# Nanobody substitutions against a DUF2493 domain-containing protein

The starting design was a 117-residue nanobody that had no reliably predicted position on its target, a DUF2493 domain-containing protein from a Dependentiae bacterium. All structures and binding outcomes here were computed, and none was measured.

Target sequence: MDKIIVAGGRDFDDYFMVCLTLERRFAINDEIVSGGAKGADALGERYAHEQATNFRRFPADWDRYGKGAGWRRNKEMAEYADVLIAFWDGKSTGTRSMIHLALKHGLEVHVYRYGPKT

Starting nanobody: QVQLVESGGGLVQAGDSLRLSCAASGRTDSIDSLGWFRQAPGKERERVASINTDNGSTDYADSVKGRFTISRDNAKRTLYLQMNTLKPEDTAVYYCAALSVRSRLYWGQGTQVTVSS

Folding the sequences together gives this model.
Amino acid sequence: MDKIIVAGGRDFDDYFMVCLTLERRFAINDEIVSGGAKGADALGERYAHEQATNFRRFPADWDRYGKGAGWRRNKEMAEYADVLIAFWDGKSTGTRSMIHLALKHGLEVHVYRYGPKT
Amino acid sequence: QVQLVESGGGLVQAGDSLRLSCAASGRTDSIDSLGWFRQAPGKERERVASINTDNGSTDYADSVKGRFTISRDNAKRTLYLQMNTLKPEDTAVYYCAALSVRSRLYWGQGTQVTVSS
Repeated sequence: MDKIIVAGGRDFDDYFMVCLTLERRFAINDEIVSGGAKGADALGERYAHEQATNFRRFPADWDRYGKGAGWRRNKEMAEYADVLIAFWDGKSTGTRSMIHLALKHGLEVHVYRYGPKT
Repeated sequence: QVQLVESGGGLVQAGDSLRLSCAASGRTDSIDSLGWFRQAPGKERERVASINTDNGSTDYADSVKGRFTISRDNAKRTLYLQMNTLKPEDTAVYYCAALSVRSRLYWGQGTQVTVSS
């Protein structure tokens, strides 16, 4: 059983790509891991719900940790999970930080670049 | 179950146009989105274009914007990809895909497009 973080930009809305990447990597009994944010996180949660997968959310505790809550949540996910699938516009600092944390913790990392929608 | 069958691939020269077709059959009334994907040798499959069946909203990969057009003929249950100004970089197997409302992906067998310089 692998634990797979789906993360990325808050403006990412390409559910076809989420389904494609997970179809290629996600095995039966694997777990979707989410940070609970908009965009890529929400699409990963949609996949978990509609495919009835194992699922775990790591919410950020903004009340307790304030500005550092997102980074702490991402670190917890990197310590917990085995794989990161990230959808990154090449600019988002939050997504770059998640990728860096995943690499530091030895996760299998897949980065899918996307451009602005027009 | 949804079945998808692609046609219209072939060998063309750079600058040429080609139209791909995808015939859909089966339980097509549960399809949320239809799309075209492609896979070049040694590369990952990538989305080329998609269309939402409810509102007709389309989306394109940056590499094909302005050159490719996705369209649908509901009466014939057929999805099209009009490919203009073809480049050698467009060489790939092109797959039709359907995404059901329950997030099931259905794939066609693929059709080869080869663009010579």

Numbering is sequential along each chain and follows no antibody scheme. Substitutions are always in the nanobody, and each mutant was built on and compared with the reference, the best design up to that point.

## N52R and V101Y

Without a settled pose, neither N52 in CDR2 nor V101 in CDR3 had assignable contacts. Predicted binding of this mutant was stronger than that of the start, and it became the reference. A pose emerged, yet R52 made no consistent contact and Y101 only grazed target E50, so the contacts leave the gain unexplained.

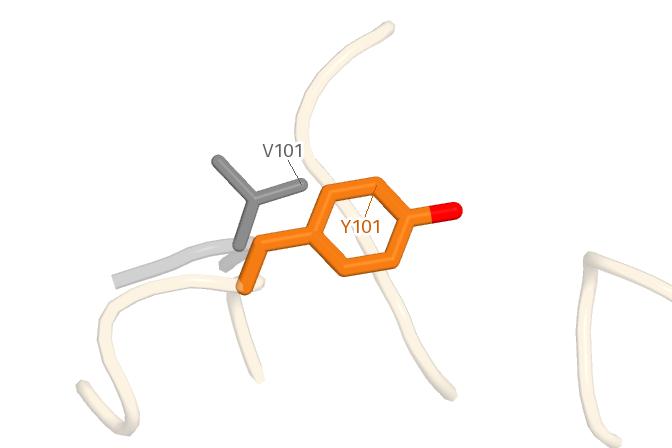
V101Y, with no target residue near enough to draw; close-ups show old side chains in gray, new ones in orange and target residues in blue. Dashes in these pictures mark polar contacts in a single prediction; the text follows the consensus of the predictions, so the two can differ.

## A97Y and R104L

In CDR3, A97 lay against target F16 and R104 hydrogen-bonded to target Q51. The pair was predicted to destabilize binding severely and was dropped. No dependable pose remained. Tyrosine may have been too large beside F16, and leucine could not replace the hydrogen bond.

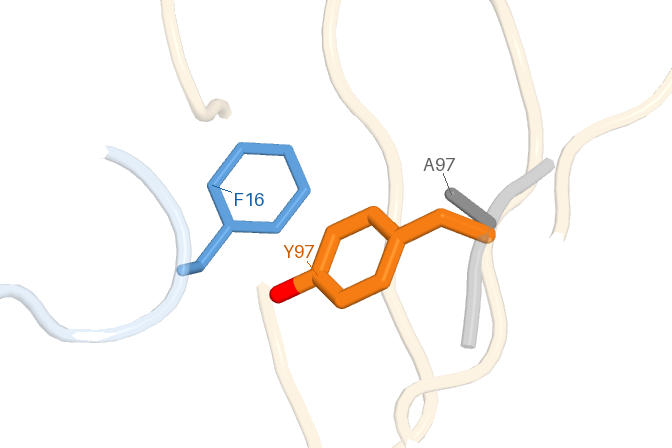
A97Y beside target F16.

## D32Q and R102L

D32 in CDR1 skimmed target R46, while R102 in CDR3 lightly touched target E50 and Q51. The mutant was classed as enhancing predicted affinity and became the reference. Q32 now hydrogen-bonded to R46, and L102 formed a backbone hydrogen bond to Q51. Glutamine's longer reach may have helped, as may a better-seated CDR3, but the substitutions were not separated.

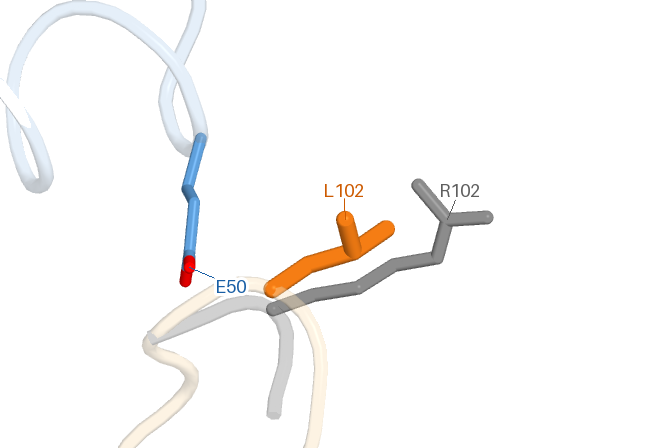
R102L beside target E50.

## S33V, S50W, L99Y and S103Y

S33 in CDR1 and S50 in CDR2 both rested on target F16. In CDR3, L99 contacted target Y15, F16 and C19, while S103 hydrogen-bonded to target Y15, E50 and Q51 through its side chain or backbone. Modelled engagement waned sharply, and the reference stood. The mutant had no settled pose, probably because larger side chains crowded an already close fit.

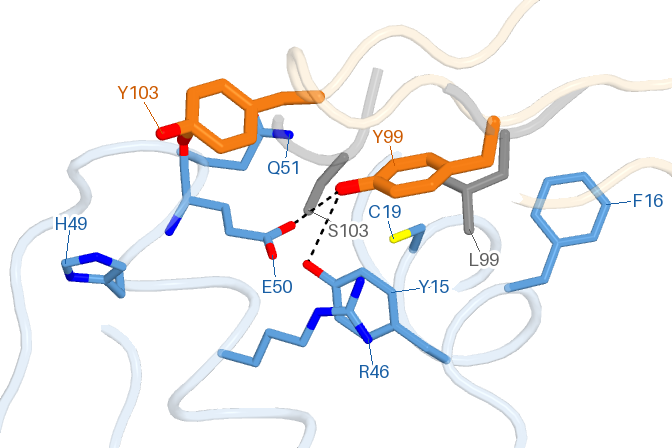
S103Y and L99Y with target Y15, F16, C19, R46, E50 and Q51.

## L34I, S50I, L102I and R104K

L34 in CDR1 brushed target F16, and S50 packed against it. L102 made its backbone bond to target Q51, which R104 now only grazed. Binding was predicted to be far weaker than the reference's, and the set was discarded. The pose became uncertain. S50I added bulk beside F16 and is a plausible cause, though branching near the backbone at 34 or 102 could also have mattered.

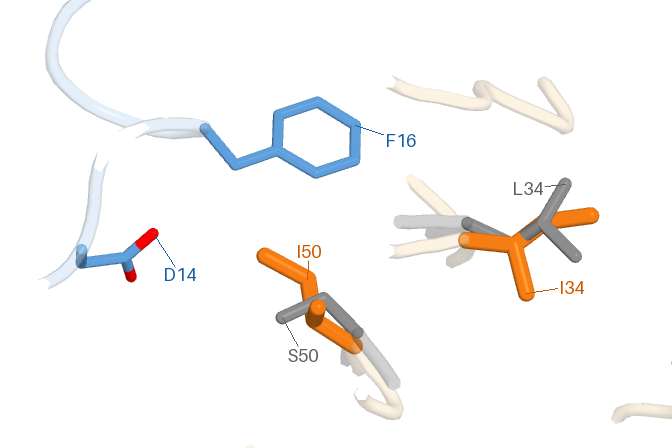
S50I and L34I near target D14 and F16.

## L34Q, R52H, L102R and S103R

L34 lay at the edge of target F16, and R52 had no persistent partner. L102 bonded to target Q51, and S103 to target Y15, E50 and Q51. The computed verdict was strongly destabilizing, so nothing was kept. The model could not place the mutant reliably. Arginine might seem suited to the acidic E50, but it may not have fitted the space serine occupied.

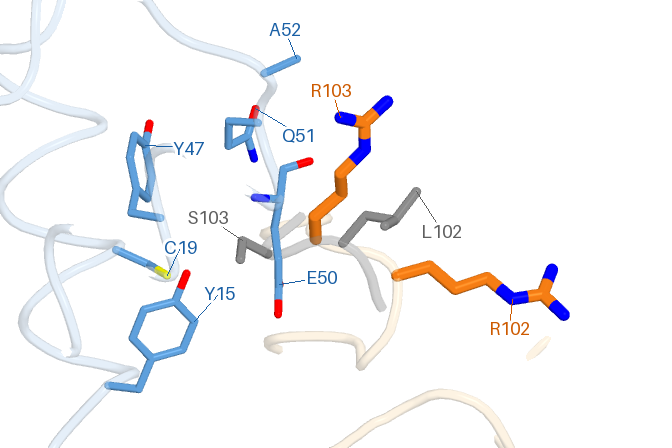
S103R and L102R laid onto the earlier pose, near target Y15, Y47, E50 and Q51.

## S33T, L99G, L102V and L105I

S33 touched target F16, L99 covered target Y15, F16 and C19, and L102 bonded to target Q51. L105, also in CDR3, packed against target F16, C19 and E23. Predicted affinity was greatly reduced, and the reference was retained. No clear pose survived. Glycine probably left a hydrophobic gap and loosened the loop, although the other substitutions may have contributed.

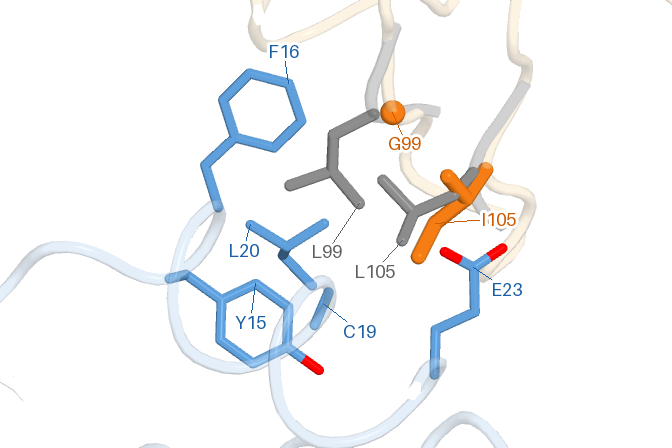
L105I and L99G laid onto the earlier pose, with target Y15, F16, C19, L20 and E23.

## Q32P and L99Y

Q32 hydrogen-bonded to target R46, and L99 sat against target Y15, F16 and C19. Engagement fell steeply in the model, and both substitutions were left behind. The pose was again unresolved. Proline could not supply glutamine's hydrogen bond, and tyrosine may have overfilled the leucine site.

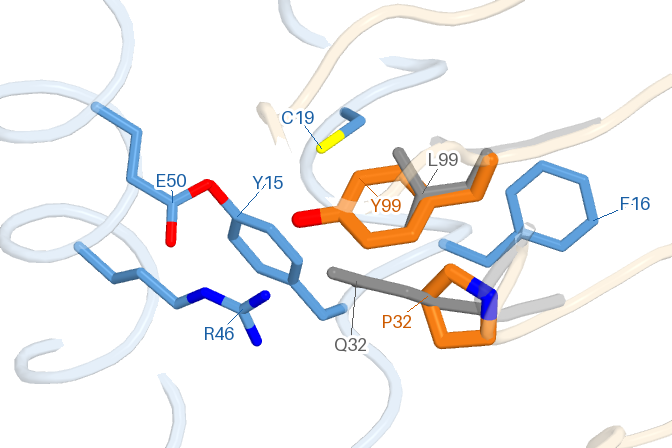
L99Y and Q32P laid onto the earlier pose, with target Y15, F16, C19, R46 and E50.

## D59N and L99A

D59 in CDR2 lay near target D14, another negative charge, while L99 packed against target Y15, F16 and C19. This mutant's predicted binding was much weaker, leaving the reference in place. It had no trustworthy pose. Removing a repulsion would ordinarily help, so lost leucine packing is the likelier cause. With the tyrosine and glycine mutants, this suggested a need for a medium-sized hydrophobe at 99.

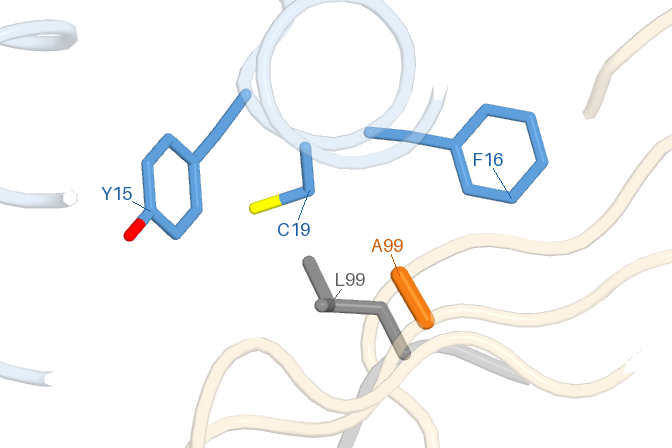
L99A with target Y15, F16 and C19.

## L34I, S50D, A97S and L105D

L34 grazed target F16, S50 and A97 packed against it, and L105 spanned target F16, C19 and E23. The set was computed to be heavily destabilizing and was rejected. No firm pose was found. Burying carboxylates beside an aromatic ring is costly, and D105 may also have been repelled by E23.

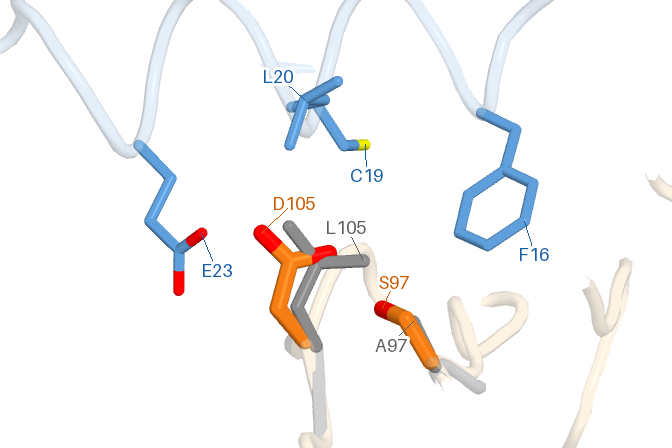
L105D and A97S laid onto the earlier pose, with target F16, C19, L20 and E23.

## S33D

S33 in CDR1 packed against target F16. This single substitution enhanced predicted affinity and entered the reference. D33 kept the same contact and gained no partner, so the contacts do not explain the improvement. Aspartate may have steadied the nanobody's own loops.

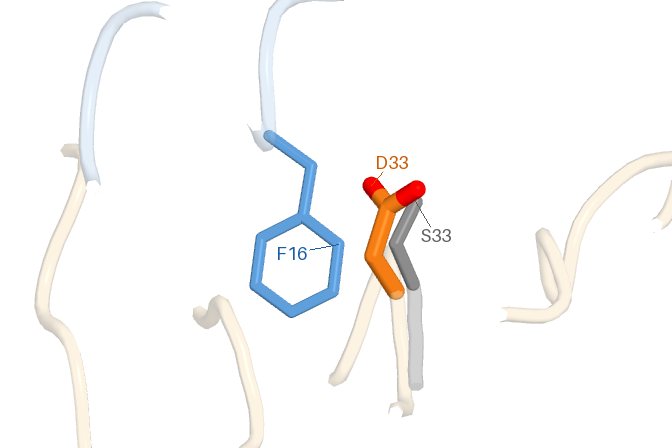
S33D beside target F16.

## Q32L and S100A

Q32 held its hydrogen bond to target R46, whereas S100 in CDR3 had no lasting contact. Modelled engagement waned, and the reference stayed. L32 merely brushed R46, and A100 remained without a partner. The lost hydrogen bond is the likely cause, since leucine offers arginine no acceptor.

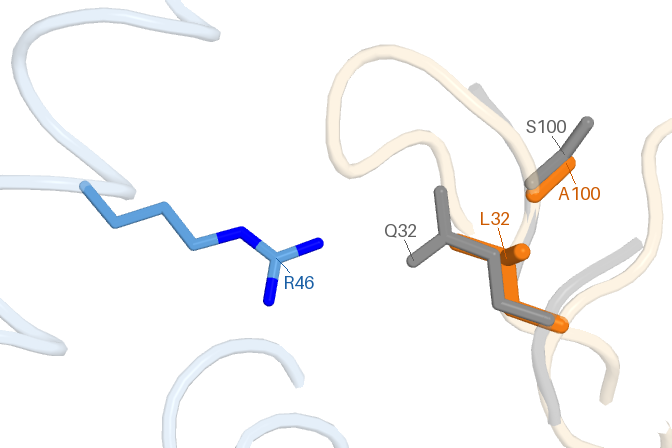
Q32L and S100A, with target R46.

## T53F, S57K, T58I and Y101N

In CDR2, S57 lightly touched target K117, while T53 and T58 had no regular contact. Nor, by now, did Y101 in CDR3. Predicted binding was stronger than the reference's, and all four substitutions were carried forward. K57 formed a salt bridge with target D13, and nanobody S103 gained packing against target Y47. F53, I58 and N101 made no stable contacts. Charge pairing is the most direct explanation, though S57K was never tested alone.

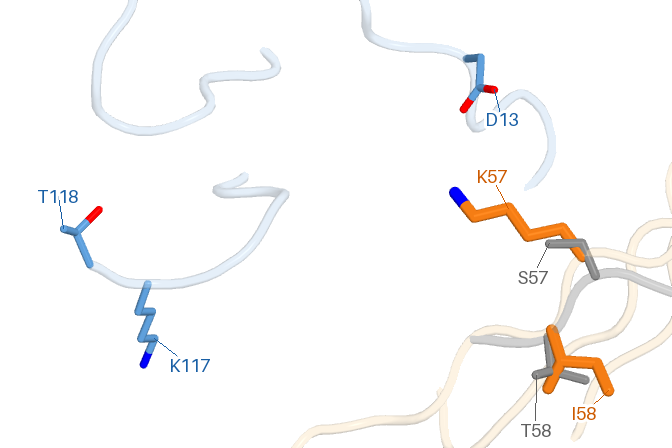
S57K and T58I near target D13, K117 and T118.

## L34M and S100A

L34 made a glancing contact with target F16, and S100 had no consistent one. The pair was neutral for predicted binding and was not adopted. M34 was as peripheral as leucine, and A100 gained nothing. This tolerance of S100A supported attributing the earlier loss to Q32L.

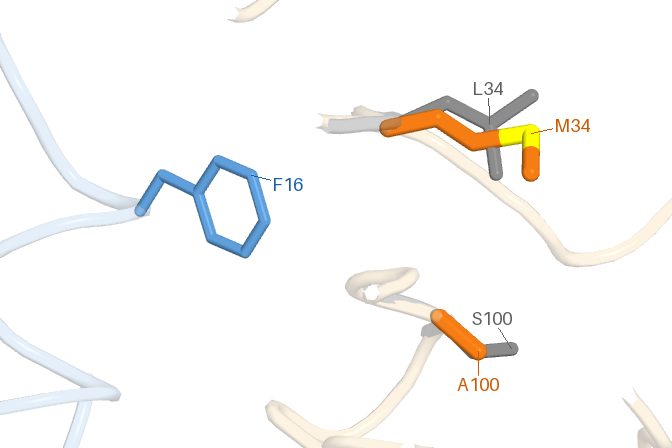
L34M and S100A, with target F16.

## L34M and S103A

L34 skimmed target F16. S103 packed against target Y15, Y47 and Q51, hydrogen-bonded to Y15 and E50, and made backbone bonds to E50 and Q51. The mutant was about affinity-neutral in prediction, so the reference held. M34 still grazed F16. A103 lost the side-chain hydrogen bonds and Y15 packing but kept the rest, while nanobody R45 lost a backbone bond to target R24. The serine hydroxyl therefore appeared dispensable.

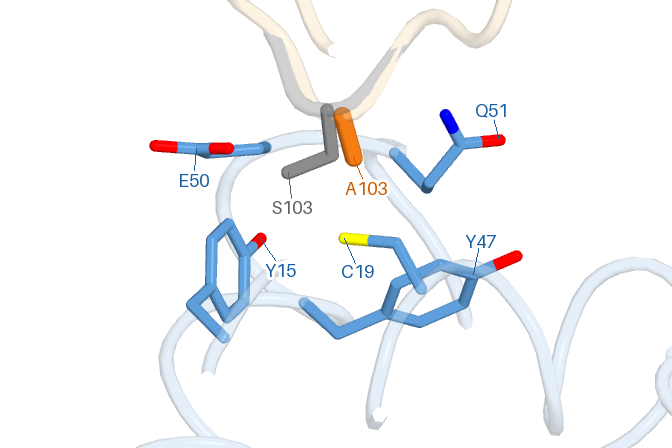
S103A with target Y15, C19, Y47, E50 and Q51.

## S30T and S103A

S30 in CDR1 had no sustained contact, while S103 sat among target Y15, Y47, E50 and Q51. Computed engagement persisted essentially unchanged, and the reference was kept. T30 found no partner. A103 again retained the backbone bonds and packing on Y47 and Q51, and the bond from nanobody R45 to target R24 again disappeared. Small size and backbone placement seemed to be what mattered at 103.

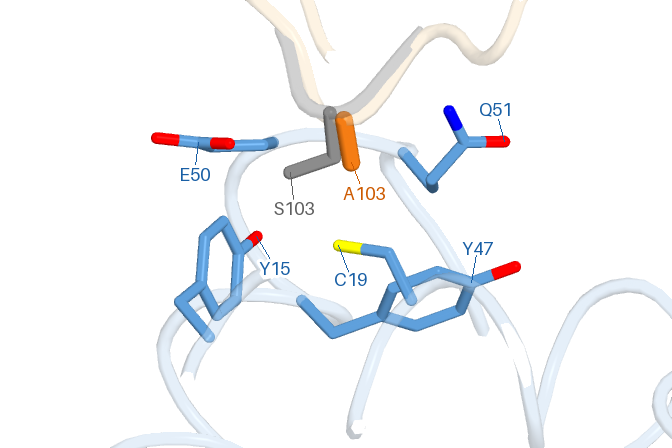
S103A among target Y15, C19, Y47, E50 and Q51.

## D33I, S50L, D59G and S103Q

D33 and S50 flanked target F16, D59 lay near target D14, and S103 fitted against target Y15, Y47, E50 and Q51. Predicted binding was far weaker than the reference's, and the mutant was set aside. Its pose was indeterminate. Crowding at 50 or 103 would fit the earlier mutants, though losing the favorable D33 may also have hurt.

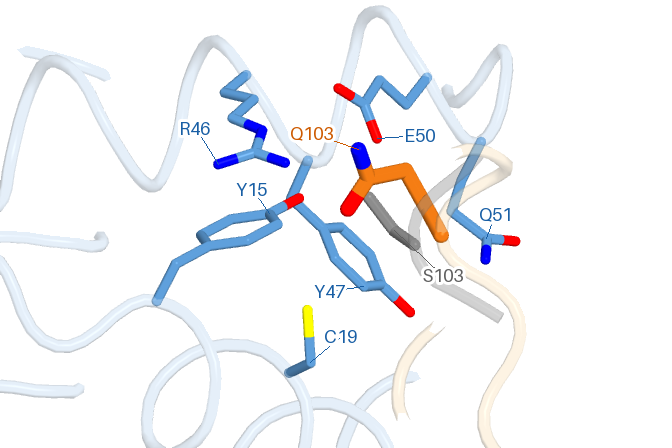
S103Q laid onto the earlier pose, near target Y15, Y47, E50 and Q51.

## The resulting design

The best design carried D32Q, S33D, N52R, T53F, S57K, T58I, V101N and R102L. Its predicted binding was far stronger than the start's, and its interface was modelled with confidence.

Final nanobody: QVQLVESGGGLVQAGDSLRLSCAASGRTDSIQDLGWFRQAPGKERERVASIRFDNGKIDYADSVKGRFTISRDNAKRTLYLQMNTLKPEDTAVYYCAALSNLSRLYWGQGTQVTVSS

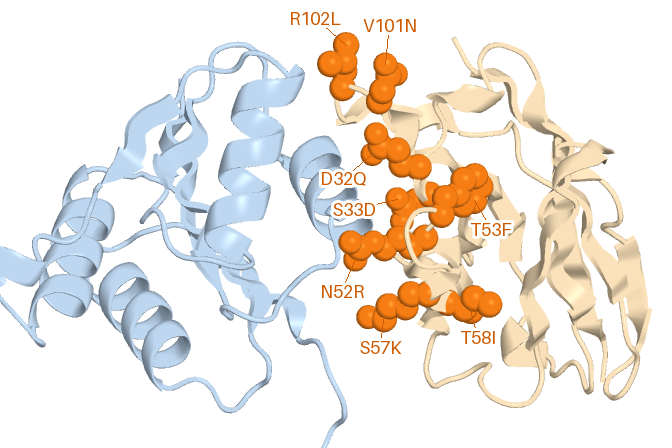
The whole complex, with the target pale blue, the nanobody pale orange and side chains differing from the start as orange spheres.

## What this target wants from a binder

The predictions favor a close, largely hydrophobic fit around target F16 and neighboring Y15, C19 and L20. Nanobody L99 and L105 supplied this, helped by framework F37 and W107, the latter also hydrogen-bonding to target E23. Beside F16, they favor aspartate over serine at nanobody position 33, and keeping S50 and A97 small. At 103, serine or alanine allowed backbone bonds to target E50 and Q51, with L102 also bonding to Q51.

Around this core, the predictions favor complementary polar groups. Nanobody Q32 hydrogen-bonded to target R46. In the final model, nanobody R52 and K57 formed salt bridges with target D13, and framework R47 with target D14. Nanobody D59 remained near D14, and whether relieving that repulsion helps is unresolved.

The predictions argue against resizing L99, enlarging 50, 97 or 103, placing an acid at 50 or 105, and removing the hydrogen-bonding group at 32. These warnings all came from combined substitutions, so blame for any one remains an inference.